Q: What are the starting sequences, and how does the design sit?

A: The target is the UPF0149 protein XCC3260, or possibly one domain of it: MDLPDVAAVQHESRQLDLASSAAELHGGLCGWLSGGGADSADWLARILADTAQVAPAQGGALDQMRQATVAQLEDRDFAFELLLTEDGAPLPARTDALFDWCRAFLGGFGLAAQQRPALSEEGEEALQDLARLAQASSDDFDTAEEDDTALAEIEEFVRVAVLLLHGDCVMGPRFRQRLN

The starting design is a 63-residue minibinder: MSRRSARKILRVFGRGSGEDYPGYAEIEEILSDDDADVEEIIEDMAENGTLLGRFLLFAFRRR

This is the structural model for those sequences.
């Protein structure tokens, strides 16, 4: 299942009067789900920590984003994708969106994983590495081809890190429950 | 992946730490030297078992 367009998510975010970018909404959702948060209609209120937040319209872009994200995290046959920027965005903006994505991820993960099982050694490293990216700056990124390649590799690393954390917090415990 | 790209990635992770991670802090200082052997740094990280090191080594040697 594919993610909605960035523009569609941004449009719905503005309709709900949210300050969050598409990258922040997707990052927060992924953090929430990877930390063991429930896949529920009120996920937006959960990741914003705002009980008054109206749930996304069923079938809208935010609801599609949730459904696609759940499918991509749960099934190894689906590519897990990051929702970041519109095509053609300048490299510094793309880089900032990735770091914003990581920051929002950590927020959602922390809200969901308040009493999580201990992470594996790799899971702990993944979390620390995401925290480093969340504090990083795009100051050194411009139009150089090497910077574009570096960003693509960092994006891939983020995907690996998230899947490791989801594995530790969701898939591992789920597998153990089924054996019992 | 080129040496320049790998160097950029290492700088990003090295600058993002408020905690002292000796390996990352040392890498940032070593990378201030343009002649630093980035491949050797990545190989050392991977041999020490770091997640980032193993990822970068695989990416660096992709053909």
């Amino acid at each position: 299942m594919d993610l909605p367009d960035v523009a569609a998510v941004q449009h719905e975010s503005r309709q709900l009067d949210l300050a969050s970018s598409a990258a922040e909404l997707h990052g927060g959702l992924c953090g929430w789900l990877s930390g063991g948060g429930a896949d529920s209609a009120d996920w937006l209120a959960r990741i914003l920590a705002d009980t008054a937040q109206v749930a996304p319209a069923q079938g809208g872009a935010l609801d599609q984003m949730r459904q696609a994200t759940v499918a991509q995290l749960e099934d190894r046959d689906f590519a897990f994708e990051l929702l970041l920027t519109e095509d053609g965005a300048p490299l510094p903006a793309r880089t900032d969106a990735l770091f914003d994505w990581c920051r929002a991820f950590l927020g959602g993960f922390g809200l969901a994983a308040q009493q999580r099982p201990a992470l594996s050694e790799e899971g702990e490293e993944a979390l620390q590495d995401l925290a480093r990216l969340a504090q990083a700056s795009s100051d050194d990124f411009d139009t150089a081809e090497e910077d574009d390649t570096a960003l693509a590799e960092i994006e891939e690393f983020v995907r690996v890190a998230v899947l490791l954390l989801h594995g530790d917090c969701v898939m591992g415990p789920r597998f153990r429950q089924r054996l019992n | 992946m080129s040496r320049r790209s790998a160097r950029k990635i290492l700088r990003v992770f090295g600058r993002g730490s408020g905690e002292d991670y000796p390996g990352y802090a040392e890498i940032e200082e070593i990378l201030s030297d343009d002649d630093a052997d980035v491949e050797e740094i990545i190989e050392d990280m991977a041999e020490n078992g770091t997640l980032l090191g193993r990822f970068l080594l695989f990416a660096f040697r992709r053909r």

Every structure and change in binding described here is a computational prediction, not an observation. Residues named below belong to the target if numbered 99 or higher, and otherwise to the binder.

The binder lays helices 1 and 4 against a largely helical surface. Ile9, Val12, Phe13, Leu51, Leu52 and Phe55 cover a hydrophobic patch that includes the target's Phe141, Ile154 and Phe157. Around it, the binder's arginines and Lys8 pair with acidic side chains.

Q: What comes of F13Y, T50K and F55T in round 1?

A: Phe13 in helix 1 packs against the target's Asp129, Arg132, Leu133 and Phe157, and Phe55 in helix 4 against Glu153, Glu156 and Phe157. Loop residue Thr50 grazes Glu125. By the score, the variant is far inferior to the start, which remains the reference, meaning the best design so far. No reliable pose emerges. Adding a hydroxyl to one ring and removing the other may spoil the packing around Phe157, though no substitution is isolated.

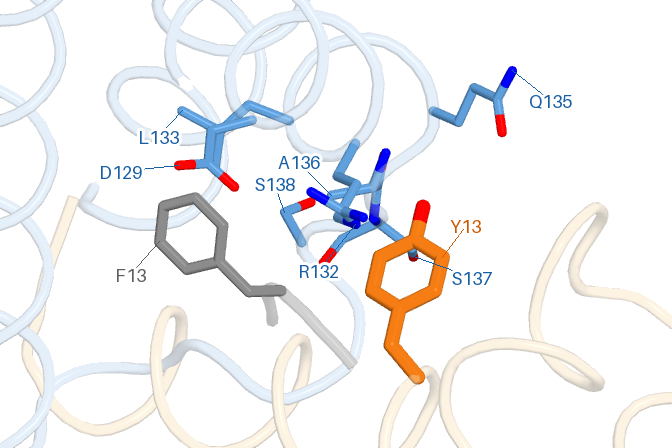
F13Y near the target's Asp129, Arg132 and Leu133, with the variant overlaid on the earlier pose, the old side chain gray, the new one orange and target residues blue. In every panel, a dashed line is a polar contact in that particular model; some don't hold up in repeat predictions, and the text doesn't count them.

Q: And V12L, F13K and G49S in round 2?

A: Val12, beside Phe13, rests on the target's Phe99, Phe141 and Ile154, while loop residue Gly49 only brushes Glu125. This set is also far inferior, and its placement is uncertain. Lysine would bring a charge to a partly hydrophobic site next to Arg132, and leucine could crowd Val12's niche.

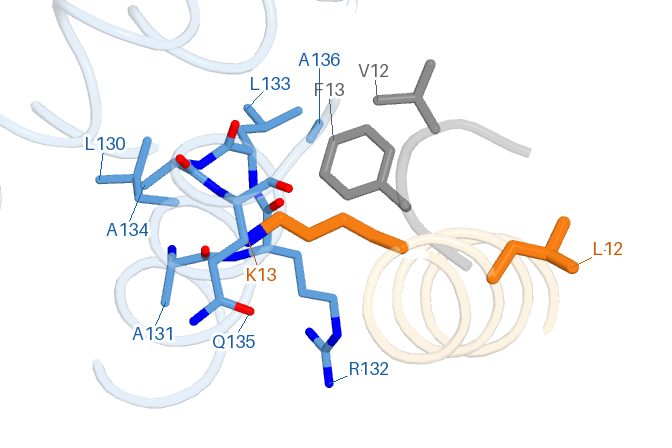
F13K and V12L overlaid on the earlier pose, near the target's Arg132, Leu133 and Ala136.

Q: Round 3 makes one substitution, S17I. What happens?

A: Ser17, in the loop after helix 1, hardly reaches the target's Arg132. The variant is superior by the score and becomes the reference. Ile17 packs on Arg132, and the backbone of Gly16 gains a hydrogen bond to it, while Tyr24 loses its contacts with Asp129 and Arg132. Isoleucine probably suits the nonpolar stretch of the arginine side chain.

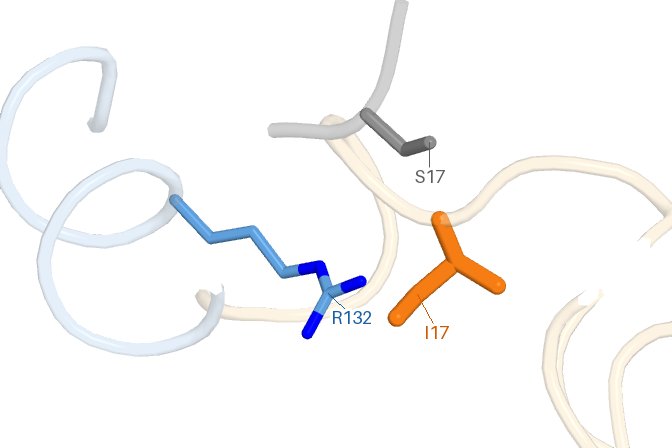
S17I beside the target's Arg132, with the old binder overlaid on the new pose.

Q: How do R4K, G16S and L51F fare in round 4?

A: In helix 1, Arg4 forms a salt bridge with the target's Glu146, and Gly16 has its backbone bond to Arg132. Leu51 in helix 4 packs on Glu125, Ala126, Phe157 and Leu164, and its backbone hydrogen-bonds to Glu125. The score puts the variant far below the reference. Lys4 touches Glu146 without the bridge, and Ser16 packs on Arg132 without the bond. Phe51 additionally reaches Glu122, Val160 and Ala161, but Phe55 loses Glu153 and Tyr21 loses Arg132. The larger ring may displace other parts of the interface.

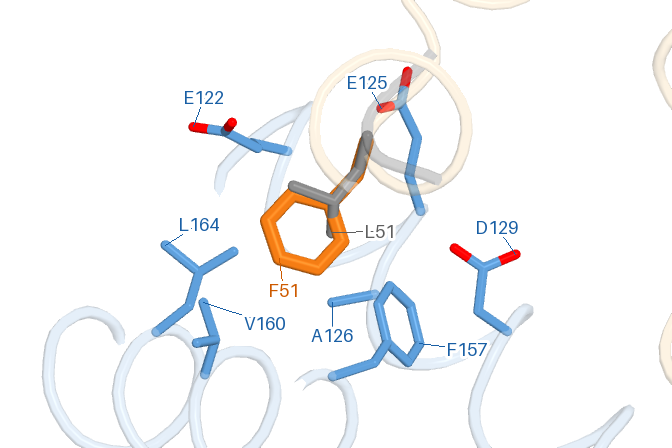
L51F among the target's Glu125, Ala126, Phe157, Val160 and Leu164.

Q: What about R4N, F13V and L52M in round 5?

A: Besides the Arg4 bridge and Phe13's packing, these affect Leu52, which leans from helix 4 onto the target's Phe157. The result is far inferior, with no dependable pose. Asparagine cannot form the bridge, and valine would fill little of the ring's space. Every variant replacing Phe13 fares badly, though each carries other substitutions.

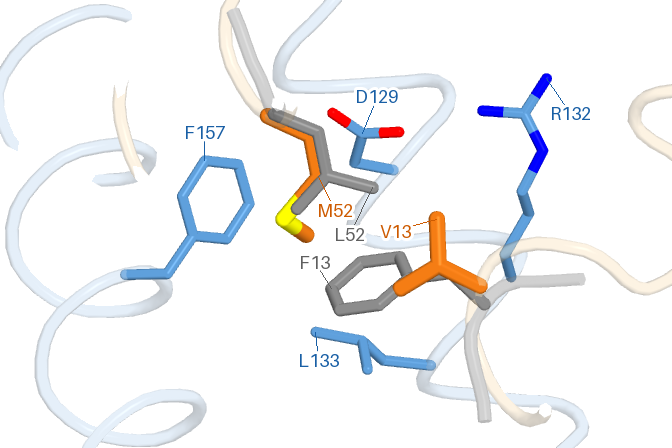
F13V and L52M with the target's Asp129, Arg132, Leu133 and Phe157.

Q: Round 6 brings K8S, L52Y and F55L. How does it go?

A: Lys8 in helix 1 bridges to the target's Asp147, hydrogen-bonds to the Asp140 backbone and packs on Phe141 and Ala150. Leu52 and Phe55 both touch Phe157. This variant is far inferior by the score and cannot be placed with confidence. Serine lacks lysine's reach and charge, and the other two substitutions would reshape the cover over Phe157.

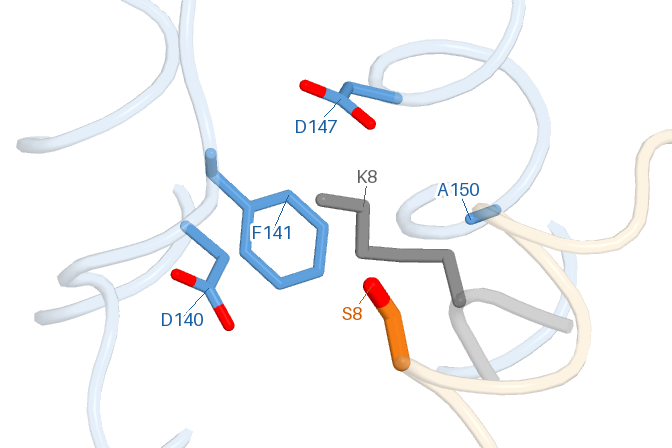
K8S overlaid on the earlier pose, near the target's Asp140, Phe141, Asp147 and Ala150.

Q: What do T50E, R54A and R62L do in round 7?

A: Thr50 lies at the edge of the target's Glu125, while Arg54 and Arg62 in helix 4 pair with Glu122 and Glu153. The score again judges the variant far inferior. Its pose is unresolved, but removing two positive charges and adding a negative one plausibly clashes with this acidic surface.

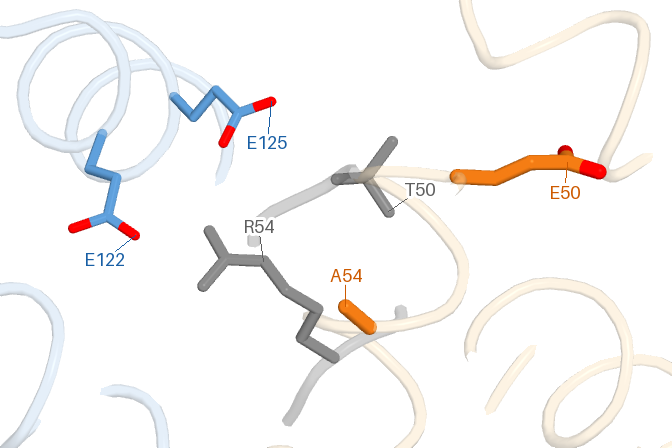
R54A and T50E overlaid on the earlier pose, by the target's Glu122 and Glu125.

Q: And R4K, S5A and R11E in round 8?

A: All are in helix 1. Arg4 bridges to the target's Glu146, Ser5 hydrogen-bonds to that residue's backbone and packs on it, Thr149 and Ala150, and Arg11 has no steady partner. The variant is about level with the reference and is not kept. Lys4 and Ala5 still touch Glu146, Ala5 keeps Thr149, and Glu11 stays free. The bridge and the hydrogen bonds from Ser5 and Gly16 disappear, so they seem dispensable.

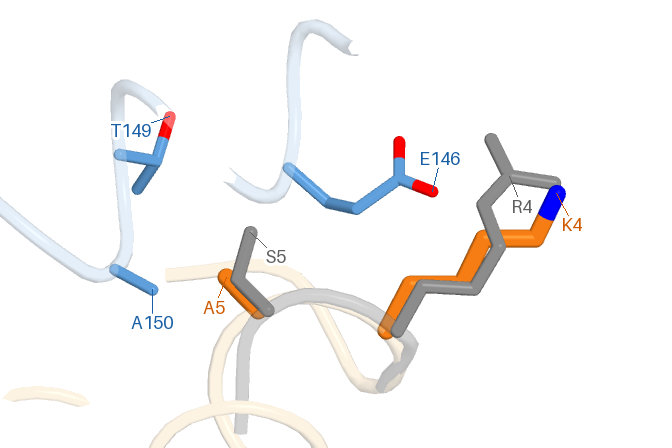
S5A and R4K beside the target's Glu146, Thr149 and Ala150.

Q: Round 9 combines R4K, G16S and G18D. What follows?

A: Arg4 and Gly16 hold their links to the target's Glu146 and Arg132, and loop residue Gly18 has no lasting contact. This design is superior by the score, and all three substitutions carry forward. Ser16 packs on Arg132, while Lys4 and Asp18 make no steady contact, so the cause of the gain is unclear. Since round 4 shares R4K and G16S, L51F becomes the likely culprit there.

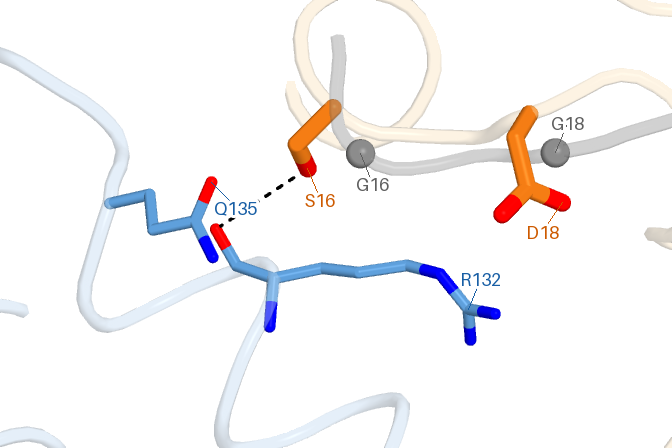
G16S and G18D near the target's Arg132 and Gln135.

Q: What does P22I do in round 10?

A: Pro22 sits in the loop before helix 2, without steady target contact. Replacing it gives a far inferior design. Ile22 has no partner either, so contacts do not explain the drop. Proline's rigid ring may help shape the loop.

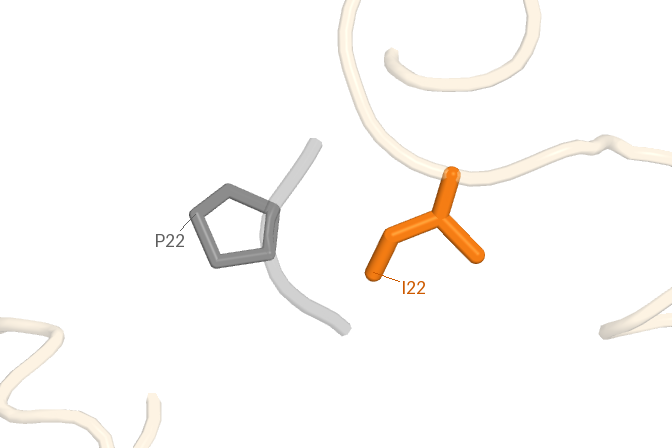
P22I with the old binder overlaid on the new pose and no target residue close enough to draw.

Q: How about R15K, I42V and T50S in round 11?

A: Arg15 in helix 1 pairs with the target's Asp140, Ile42 in helix 3 has no steady contact, and Thr50 skims Glu125. By the score, the variant is inferior. Lys15 keeps the salt bridge, Val42 and Ser50 behave like their predecessors, and Tyr21 gains a hydrogen bond to Asp129. Nothing there accounts for the loss.

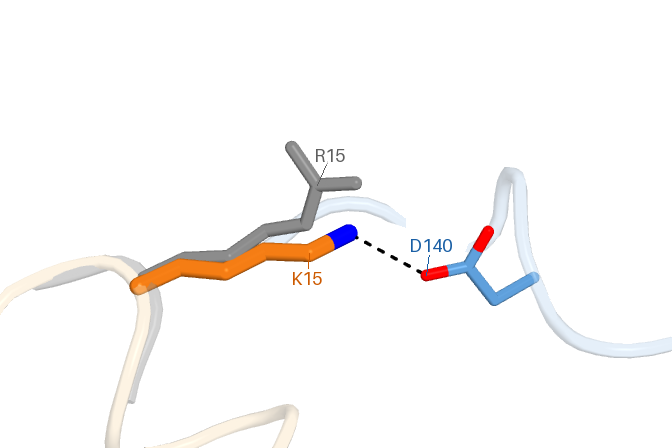
R15K beside the target's Asp140.

Q: Round 12 has S5A, P22I and A36V. What results?

A: Ser5 now packs on the target's Thr149 and Ala150, while loop residues Pro22 and Ala36 have no regular partners. The variant comes out far inferior. Ala5 touches Glu146 and Thr149, and Ile22 and Val36 form no steady contacts. P22I is the probable cause, given its effect alone.

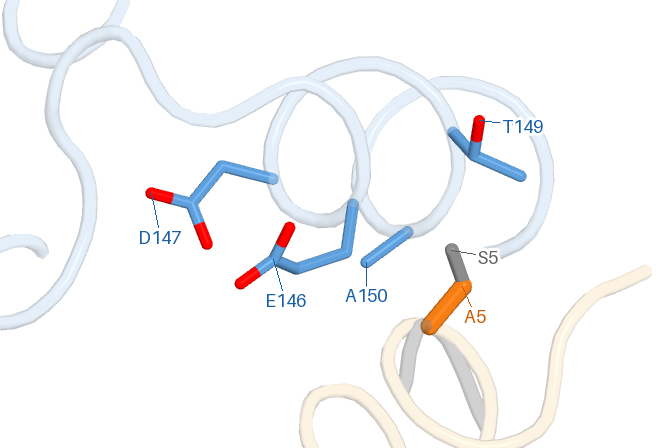
S5A near the target's Glu146, Asp147, Thr149 and Ala150.

Q: And S5T, L51V and F55L in round 13?

A: Ser5 rests on the target's Thr149 and Ala150, while Leu51 and Phe55 flank Phe157. The score rates this far inferior, and no trustworthy pose is found. Shrinking both helix 4 residues may leave the hydrophobic patch poorly filled, although threonine could also contribute.

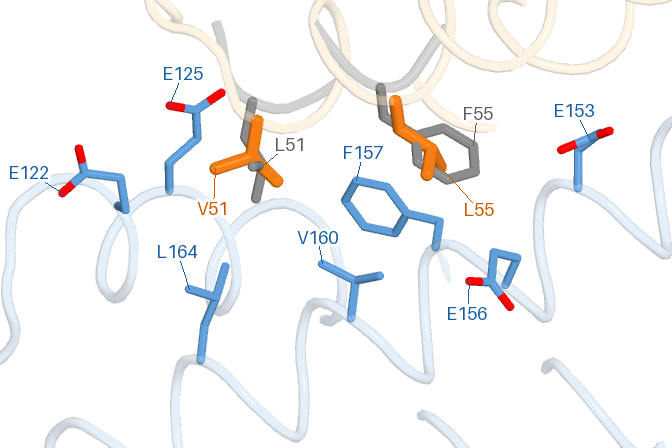
L51V and F55L facing the target's Glu125, Glu153, Phe157 and Leu164.

Q: What does I42V do alone in round 14?

A: Ile42 has no steady hold on the target. The score is essentially unchanged, and the reference stays. Val42 gains no contact, and its tolerance here points toward R15K, T50S or the combination in round 11.

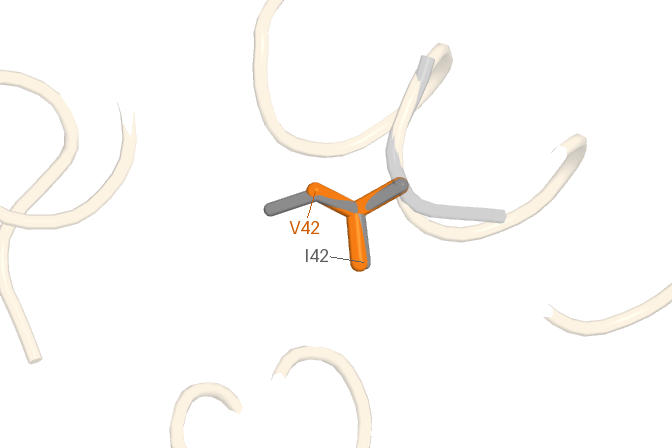
I42V, with no target residue near enough to draw.

Q: What comes of S5A, R15K and N48K in round 15?

A: Ser5 touches the target's Thr149 and Ala150, Arg15 bridges to Asp140, and Asn48 in helix 3 has no steady partner. The variant is superior by the score and becomes the reference. Ala5 adds Glu146 to serine's contacts, Lys15 retains the bridge, and Lys48 remains unpaired. Alanine favors helices, and extra positive charge may suit the acidic target, but neither effect is isolated. Lys15's presence here makes T50S the likelier suspect in round 11.

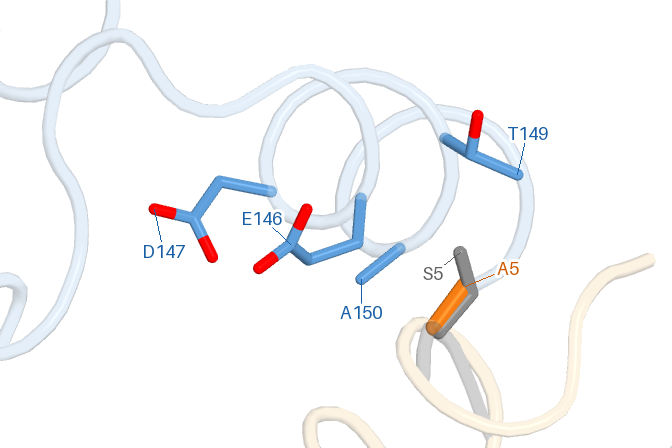
S5A against the target's Glu146, Thr149 and Ala150.

Q: Which design is best overall?

A: The round 15 design, with R4K, S5A, R15K, G16S, S17I, G18D and N48K, is far superior to the start by the score, and its interface is confidently predicted: MSRKAARKILRVFGKSIDEDYPGYAEIEEILSDDDADVEEIIEDMAEKGTLLGRFLLFAFRRR

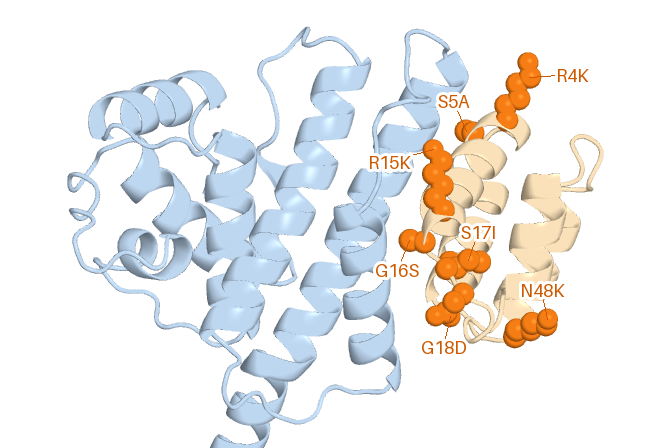
The final complex, with the target pale blue, the binder pale orange and side chains that differ from the start as orange spheres.

Q: What does this target want from a binder?

A: The predictions favor a closely fitted hydrophobic center: Ile9 and Val12 against the target's Ile154, and Phe13, Leu51, Leu52 and Phe55 around its Phe157. Ile9 is never varied, but every variant altering the others fares far worse, always with several substitutions at once.

At the rim, they favor positive side chains: the binder's Lys8, Lys15, Arg54 and Arg62 pair with the target's Asp147, Asp140, Glu122 and Glu153. Position 4 accepts lysine and position 5 a small alanine. Isoleucine at 17, packed on the target's Arg132, is the only gain traced to a single substitution.

The predictions argue against resizing the central side chains or making them polar, stripping the rim's charges, replacing Pro22 with isoleucine and, less certainly, changing Thr50.